# Mutating a nanobody against a heavy-metal-associated domain

The target was a heavy-metal-associated domain-containing protein from Comamonadaceae.

Target sequence: MKHPLTVTGMTCGHCEKSVTRTVLRWDPQAQVHIDRAHNRVDVDTDKDITPLLALIATEGYPTTQATA

Starting nanobody, numbered sequentially along the chain: QVQLVESGGGSVQAGGSLRLSCAASGSTSSIRTMGWFRQAPGKEREGVAALLIGVDITYYANSVKGRFTVSLDNAKNTVYLQMNSLKPEDTALYYCAAAKRYIGPYIRPSTFDYWGQGTQVTVSA

Backbone model:
């Protein structure tokens, strides 16, 4: 299931690496797409997304679920 | 549209080495993952290696770890698979694949958007 997230604070390419690693460590079966210009991270996962929001925020990137 | 063309396949004796190449062309800026798959006769296609572009992450199937290395030449839009210490069980049709998303370590065919036609690798005992 695809979950669009609003992720702020991604100001460089290193930020993409950090967010990507955080998601894939949390769910190794996930797929991730990052659009830094629009503060969007799309996560395709079968797991409950709620713990992931906190994990990304703990890395320094405030995160909410985006409304479709 | 992305086109993938594999080359470098061939026949080699066990213990030998081969280097496969996969040249990508078209809308390559959309690609986030490049991968290698293989399919032996009577078996399902299996993931061999993957490289997540721009984030310095690589994955390998357990059966090839320490023997195979995936790498990228950004200037040529070409991904390589260096295959060392080849075994007869490595014999298969090898496919290059690309995805618009980053993937996890299980390297599943369903997560890839673009596929090459394959290059044959045959390893003699």

All structures and effects on binding described here came from computation, not experiment.

## Round 1

The first variant was p.Val55Tyr/p.Asp56Tyr/p.Tyr102Asn/p.Thr111Ser. In the nanobody's CDR2 loop, Val55 lay against target Glu16 and Lys17, while Asp56 formed a salt bridge with target Lys17 and a backbone hydrogen bond to Arg21. In CDR3, Tyr102 rested on target Thr20 and Val32, pairing backbones with the latter, and Thr111 touched target Gln31.

With these mutations, predicted binding weakened sharply, and the starting design remained the parent. The variant could not be placed reliably. Crowding in CDR2, the lost charge pair or the missing ring at 102 could each have contributed.

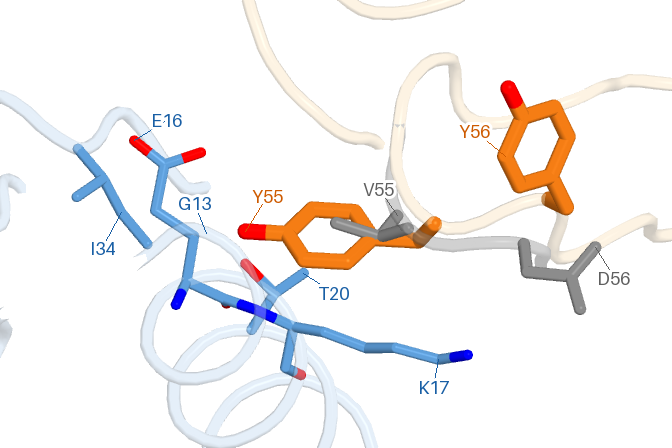
Mutations p.Val55Tyr/p.Asp56Tyr laid onto the parent's pose near target Glu16, Lys17 and Thr20, with old side chains gray, new ones orange and target residues blue. Each close-up shows one of several predicted models, with close polar atoms joined by dashes; the description keeps to bonds found in a majority of the models.

## Round 2

In p.Ile57Thr/p.Pro105Ile/p.Tyr106Arg/p.Thr111Ser, the outgoing Ile57 had leaned on target Arg21, and Thr111 on Gln31. Pro105 had touched Pro28 in a target loop, and Tyr106 both Pro28 and Gln29.

The variant was computed to bind better and became the parent. Thr57 made no lasting contact, but Ile105 lay against target Pro28 and Gln29 and paired backbones with Pro28. Arg106 touched Gln29, and Ser111 hydrogen-bonded to Gln31. Elsewhere, nanobody Arg32 gained a salt bridge and Tyr102 a hydrogen bond, both with target Glu16, while Arg101 reached target His33. Proline lacks a backbone NH, so replacing it plausibly enabled the new pairing, though no mutation was tested alone.

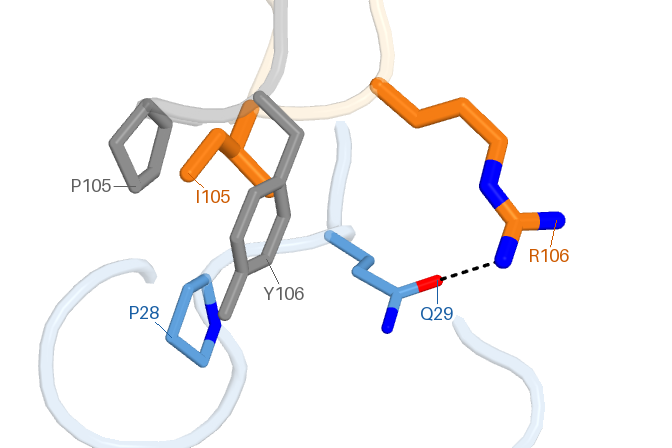
Mutations p.Pro105Ile/p.Tyr106Arg beside target Pro28 and Gln29.

## Round 3

Next came p.Tyr59Arg/p.Tyr102Leu. Tyr59 in CDR2 only grazed target Leu24, whereas Tyr102 linked the target's helix (Glu16, Thr20) to its strand (Val32).

Predicted engagement faded badly, and the parent was kept. No dependable complex emerged. Leucine has neither tyrosine's flat ring nor its hydroxyl, which may explain the loss, although Arg59 could have contributed.

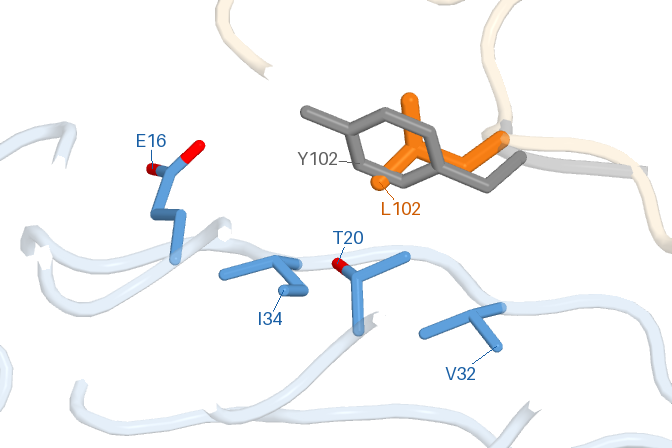
Mutation p.Tyr102Leu among target Glu16, Thr20, Val32 and Ile34.

## Round 4

The variant p.Val55Ile/p.Tyr59Phe/p.Ile103Leu/p.Gly104Leu altered both loops. Val55 sat on target Lys17 and Thr20, and Tyr59 skimmed Leu24. Ile103 lay against target Gln31, and Gly104 shared a backbone hydrogen bond with Ala30.

The set was predicted to be highly unfavorable for binding and was dropped. Its position on the target was uncertain. Three mutations were conservative, so suspicion fell on Leu104, which added bulk where the backbones met.

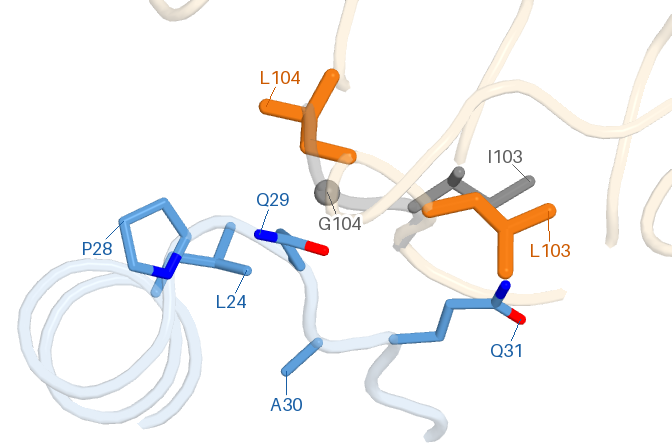
Mutations p.Ile103Leu/p.Gly104Leu laid onto the parent's pose near target Leu24 and Pro28 through Gln31.

## Round 5

In p.Asp56Glu/p.Gly104Asp, the original Asp56 by now only brushed target Lys17 and Arg21, while Gly104 paired with the backbone of target Ala30.

The computed verdict on binding was strongly unfavorable, so the parent stayed. Again the model found no convincing placement. Since glutamate preserved the charge at a marginal position, Asp104 was the likelier cause. Glycine permits close approaches and backbone angles that other residues resist.

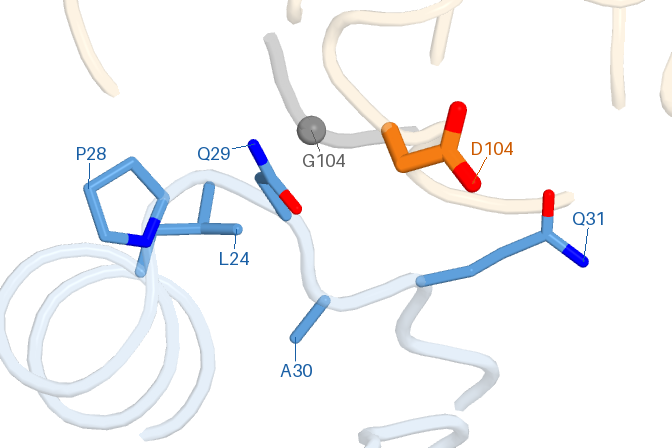
Mutation p.Gly104Asp near target Leu24 and Pro28 through Gln31.

## Round 6

The single mutation p.Tyr59Asn replaced the CDR2 ring that had only a glancing contact with target Leu24.

In predicted binding, this was an improvement, and it was carried forward. Asn59 itself held no persistent contact, but nanobody Val55 gained a backbone hydrogen bond and Asp56 a salt bridge, both with target Arg21. Removing the ring may have let CDR2 settle better against the helix.

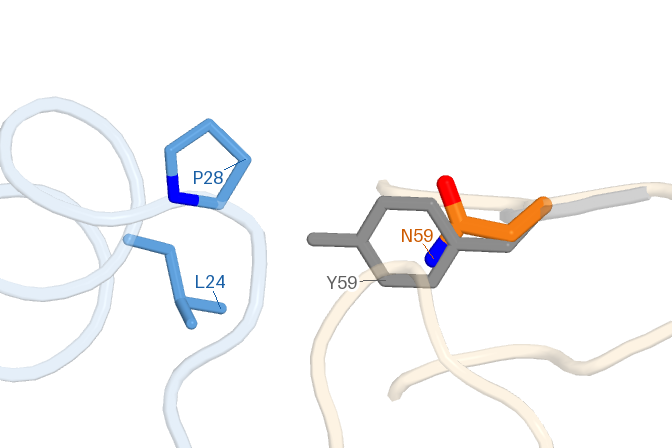
Mutation p.Tyr59Asn near target Leu24 and Pro28.

## Round 7

Both mutations in p.Tyr102Met/p.Arg106Lys fell in CDR3. Tyr102 contacted target Glu16, Thr20 and Val32, and Arg106 lay along target Gln29 and hydrogen-bonded to it.

Once they were applied, modelled binding weakened greatly, and neither was retained. The variant had no trustworthy binding mode. Lysine kept the charge at 106, whereas methionine could not reproduce tyrosine's hydrogen bond to Glu16, making position 102 the stronger suspect.

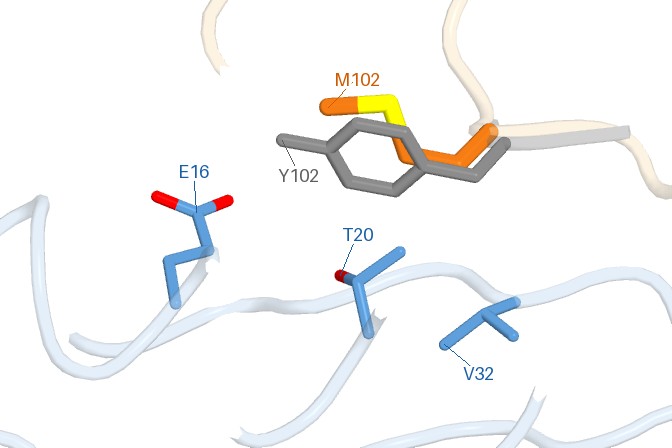
Mutation p.Tyr102Met among target Glu16, Thr20 and Val32.

## Round 8

This round tested p.Gly54Ile/p.Asp56Asn/p.Ala99Ser/p.Arg101Lys. Gly54 lightly touched target Lys17, Asp56 formed a salt bridge with target Arg21, and Ala99 had no regular partner. Arg101 rested on target Gln31 and His33, hydrogen-bonding to Gln31.

Compared with the parent, the variant was predicted to bind better and took its place. Ile54 grazed target Glu16 and Lys17, while Asn56 and Ser99 made no sustained contact. Lys101 kept the Gln31 hydrogen bond and the His33 contact. These contacts did not explain the gain, but they suggested that the Asp56 salt bridge was dispensable.

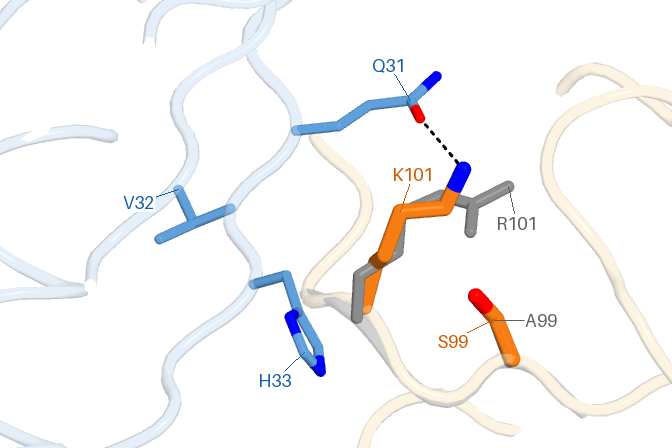
Mutations p.Ala99Ser/p.Arg101Lys near target Gln31, Val32 and His33.

## Round 9

The next variant was p.Ile54Phe/p.Val55Ala/p.Gly104Tyr/p.Ser111Gly. Ile54 skirted target Glu16 and Lys17, and Val55 covered target Lys17, Thr20 and Arg21. Gly104 and Ser111 hydrogen-bonded to target Ala30 and Gln31, respectively.

Its computed engagement fell steeply, and it was discarded. Phe54 settled on target Lys17 and Arg106 gained a salt bridge with target Asp46, but Ala55 lost its hold. Tyr104 merely brushed Pro28, and Gly111 Gln31, giving up their hydrogen bonds. Lys101 lost target Gln31 and His33, and Arg106 its bond to Gln29. Both loops appeared to have loosened.

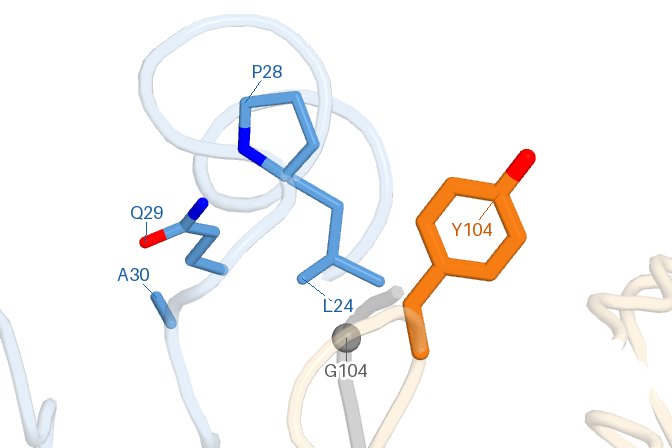
Mutation p.Gly104Tyr near target Leu24, Pro28, Gln29 and Ala30.

## Round 10

In p.Lys100Ser/p.Ile103Thr, the CDR3 residues replaced were Lys100, at the fringe of target His33, and Ile103, which rested on target Gln31.

The pair was predicted to be very unfavorable for binding and was not kept. Ser100 remained peripheral, Thr103 only skimmed target Ala30 and Gln31, and Lys101 lost its hydrogen bond to Gln31. Threonine is branched like isoleucine but smaller and more polar, so it probably covered this spot less well.

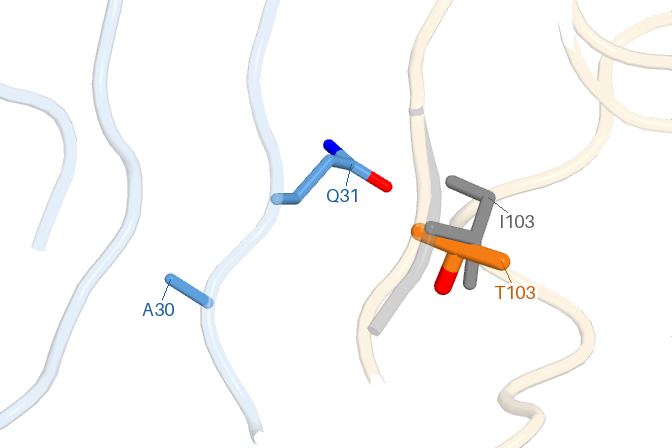
Mutation p.Ile103Thr beside target Ala30 and Gln31.

## Round 11

The reversion p.Lys101Arg replaced the lysine that hydrogen-bonded to target Gln31 and lay against His33.

The predicted verdict on binding was neutral, and the parent kept Lys101. Arginine maintained both interactions and also touched target Val32. Either long, basic side chain seemed adequate, implying that the gain in round 8 owed more to the other mutations.

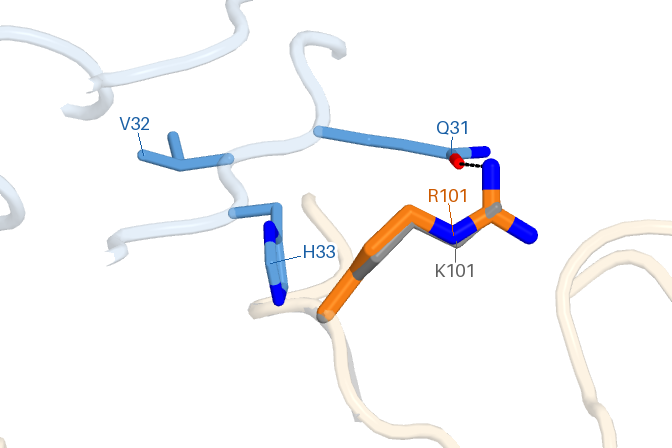
Mutation p.Lys101Arg beside target Gln31, Val32 and His33.

## Round 12

With p.Ile103Asn, an amide replaced the hydrocarbon side chain lying on target Gln31.

For modelled binding, this was a large step backward, and Ile103 stayed. Asn103 kept the contact and added a hydrogen bond to Gln31, but the nanobody shifted. Ser99 and Lys101 gained contacts with Gln31, and Val55 with target Glu16. However, Val55 left target Thr20 and Arg21, and nanobody Arg32 lost its salt bridge to Glu16. Isoleucine's shape apparently supported the wider arrangement in a way that new hydrogen bonds could not replace.

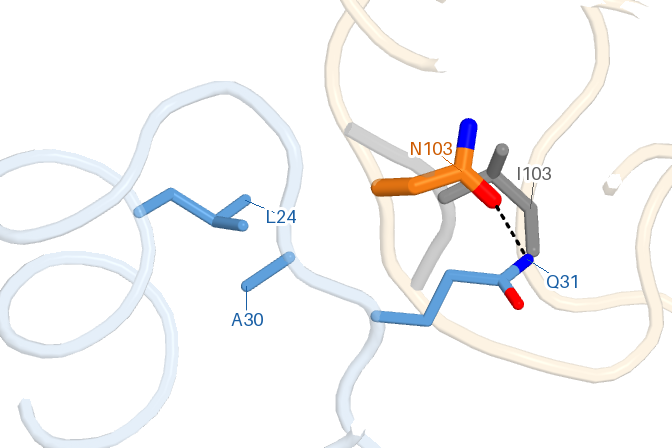
Mutation p.Ile103Asn near target Leu24, Ala30 and Gln31.

## Round 13

The variant p.Tyr102Lys/p.Ile103Pro/p.Gly104Arg/p.Ile105Tyr rewrote the middle of CDR3. Tyr102, Gly104 and Ile105 paired backbones with target Val32, Ala30 and Pro28, respectively, while Ile103 covered Gln31.

With this stretch replaced, predicted binding weakened drastically, and the parent stood. No credible docking was found. The ring and the glycine were both gone, and proline may have distorted the backbone, so no single cause could be assigned.

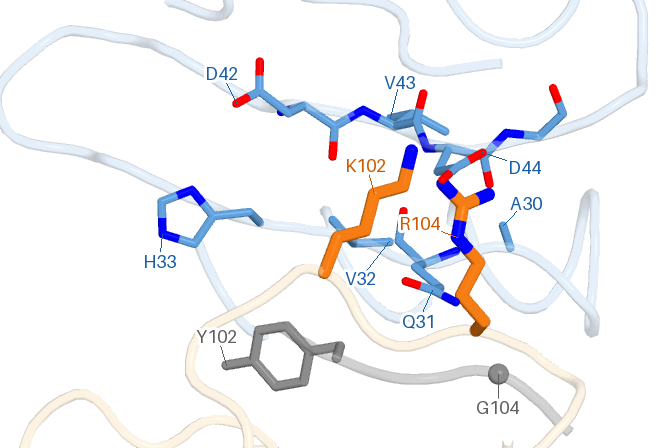
Mutations p.Tyr102Lys/p.Gly104Arg laid onto the parent's pose, with target Ala30 through His33 and Asp42 through Thr45.

## Round 14

In p.Ile53Arg/p.Ile105Thr, the outgoing Ile53 of CDR2 had no consistent target partner. Ile105 lay against target Pro28 and Gln29 and paired backbones with Pro28.

Set against the parent, the variant was computed to bind better and was adopted. Arg53 also made no lasting contact. Thr105 lost the Gln29 contact but stayed on Pro28, keeping the pairing and adding a side-chain hydrogen bond to its backbone. Ile54 settled onto target Lys17, and Arg106 formed a salt bridge with target Asp46. The new hydroxyl plausibly helped, though an indirect effect of Arg53 remained possible.

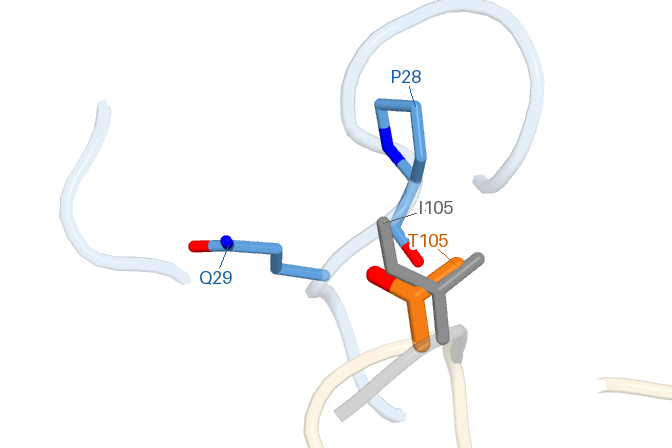
Mutation p.Ile105Thr beside target Pro28 and Gln29.

## Round 15

Next was p.Val55Asp/p.Lys100Gln/p.Ile103His/p.Arg106Asn. Val55 covered target Lys17, Thr20 and Arg21, Lys100 grazed His33, and Ile103 rested on Gln31. Arg106 bonded to target Gln29 and Asp46.

Predicted engagement dropped markedly, and the parent was retained. Asp55 traded broad packing for a salt bridge with target Arg21. Gln100 and His103 kept their predecessors' contacts, but Asn106 merely touched Gln29, and Lys101 lost target Gln31, Val32 and His33. The new charge pair apparently could not offset these scattered losses.

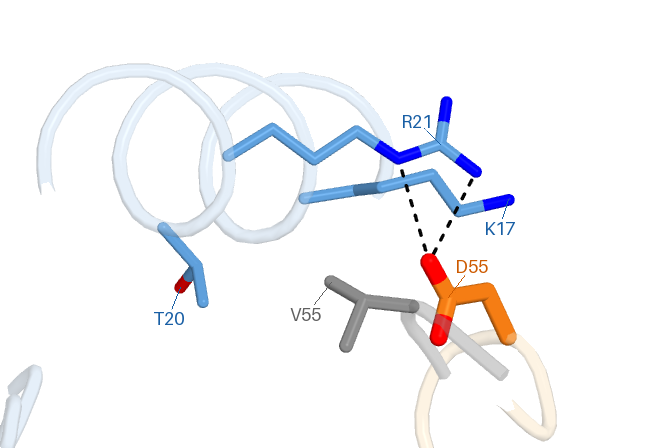
Mutation p.Val55Asp beside target Lys17, Thr20 and Arg21.

## Round 16

The pair p.Leu52Phe/p.Ile54Val changed hydrophobic side-chain sizes in CDR2. Leu52 just reached target Leu24, and Ile54 lay against target Lys17.

It was computed to be strongly unfavorable for binding and was set aside. Phe52 pressed onto Leu24, but Val54 only brushed Lys17. Val55 lost target Thr20 and Arg21, and Lys101 its hydrogen bond to Gln31. The ring may have propped CDR2 away from the helix, or the shorter valine may have weakened its support.

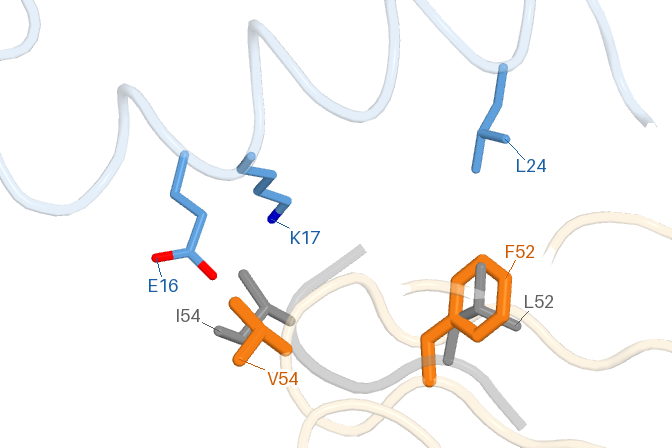
Mutations p.Leu52Phe/p.Ile54Val near target Glu16, Lys17 and Leu24.

## Round 17

In p.Ile54Leu/p.Lys101Asn/p.Tyr102Thr/p.Arg106Ser, every replaced residue had a partner. Ile54 touched target Lys17, Lys101 ran along target Gln31 to His33, Tyr102 spanned Glu16, Thr20 and Val32, and Arg106 held Gln29 and Asp46.

The modelled verdict on binding was heavily unfavorable, leaving the parent unchanged. The complex could not be predicted with confidence. The shorter CDR3 side chains probably could not reach their former partners.

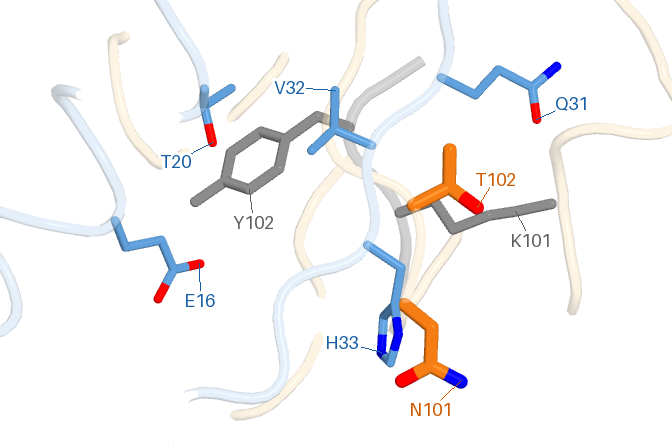
Mutations p.Lys101Asn/p.Tyr102Thr laid onto the parent's pose near target Glu16, Thr20, Gln31, Val32 and His33.

## The resulting design

The best design came from round 14 and also carried the mutations of rounds 2, 6 and 8. It was predicted to bind far better than the start, with a confidently modelled interface.

Final sequence: QVQLVESGGGSVQAGGSLRLSCAASGSTSSIRTMGWFRQAPGKEREGVAALLRIVNTTNYANSVKGRFTVSLDNAKNTVYLQMNSLKPEDTALYYCAASKKYIGTRIRPSSFDYWGQGTQVTVSA

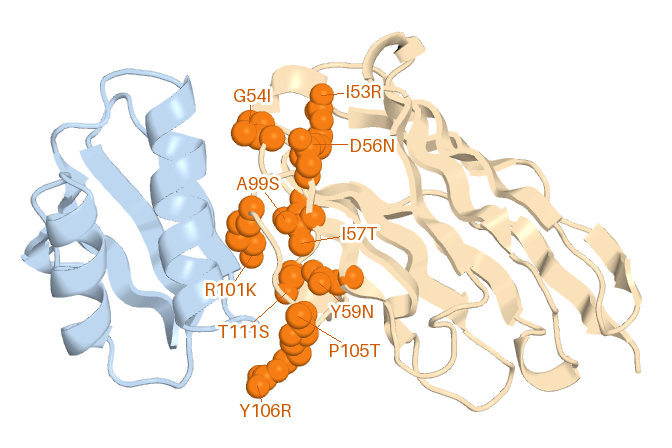
The whole final complex, with the target pale blue, the nanobody pale orange and side chains that differ from the start as orange spheres.

## What the target wants from a binder

The predictions favored a CDR3 that paired backbones with target Pro28, Ala30 and Val32, using a small hydroxyl-bearing residue at nanobody position 105, glycine at 104 and tyrosine at 102. Every variant replacing Tyr102 or Gly104 fared much worse, although always with other mutations present. Isoleucine suited position 103, where asparagine alone was enough to harm predicted binding greatly.

Around this core, the models favored lysine or arginine at nanobody position 101 and serine at 111 for target Gln31, and arginine at 106 for target Gln29 and Asp46. On the target's helix, nanobody Arg32 met Glu16, while the aliphatic Ile54 and Val55 together covered Lys17, Thr20 and Arg21.

The predictions argued against a side chain at 104, shortening the long CDR3 contact residues and, more tentatively, aromatic bulk near target Leu24. An added hydrogen bond or salt bridge was a poor trade when it came with lost packing elsewhere.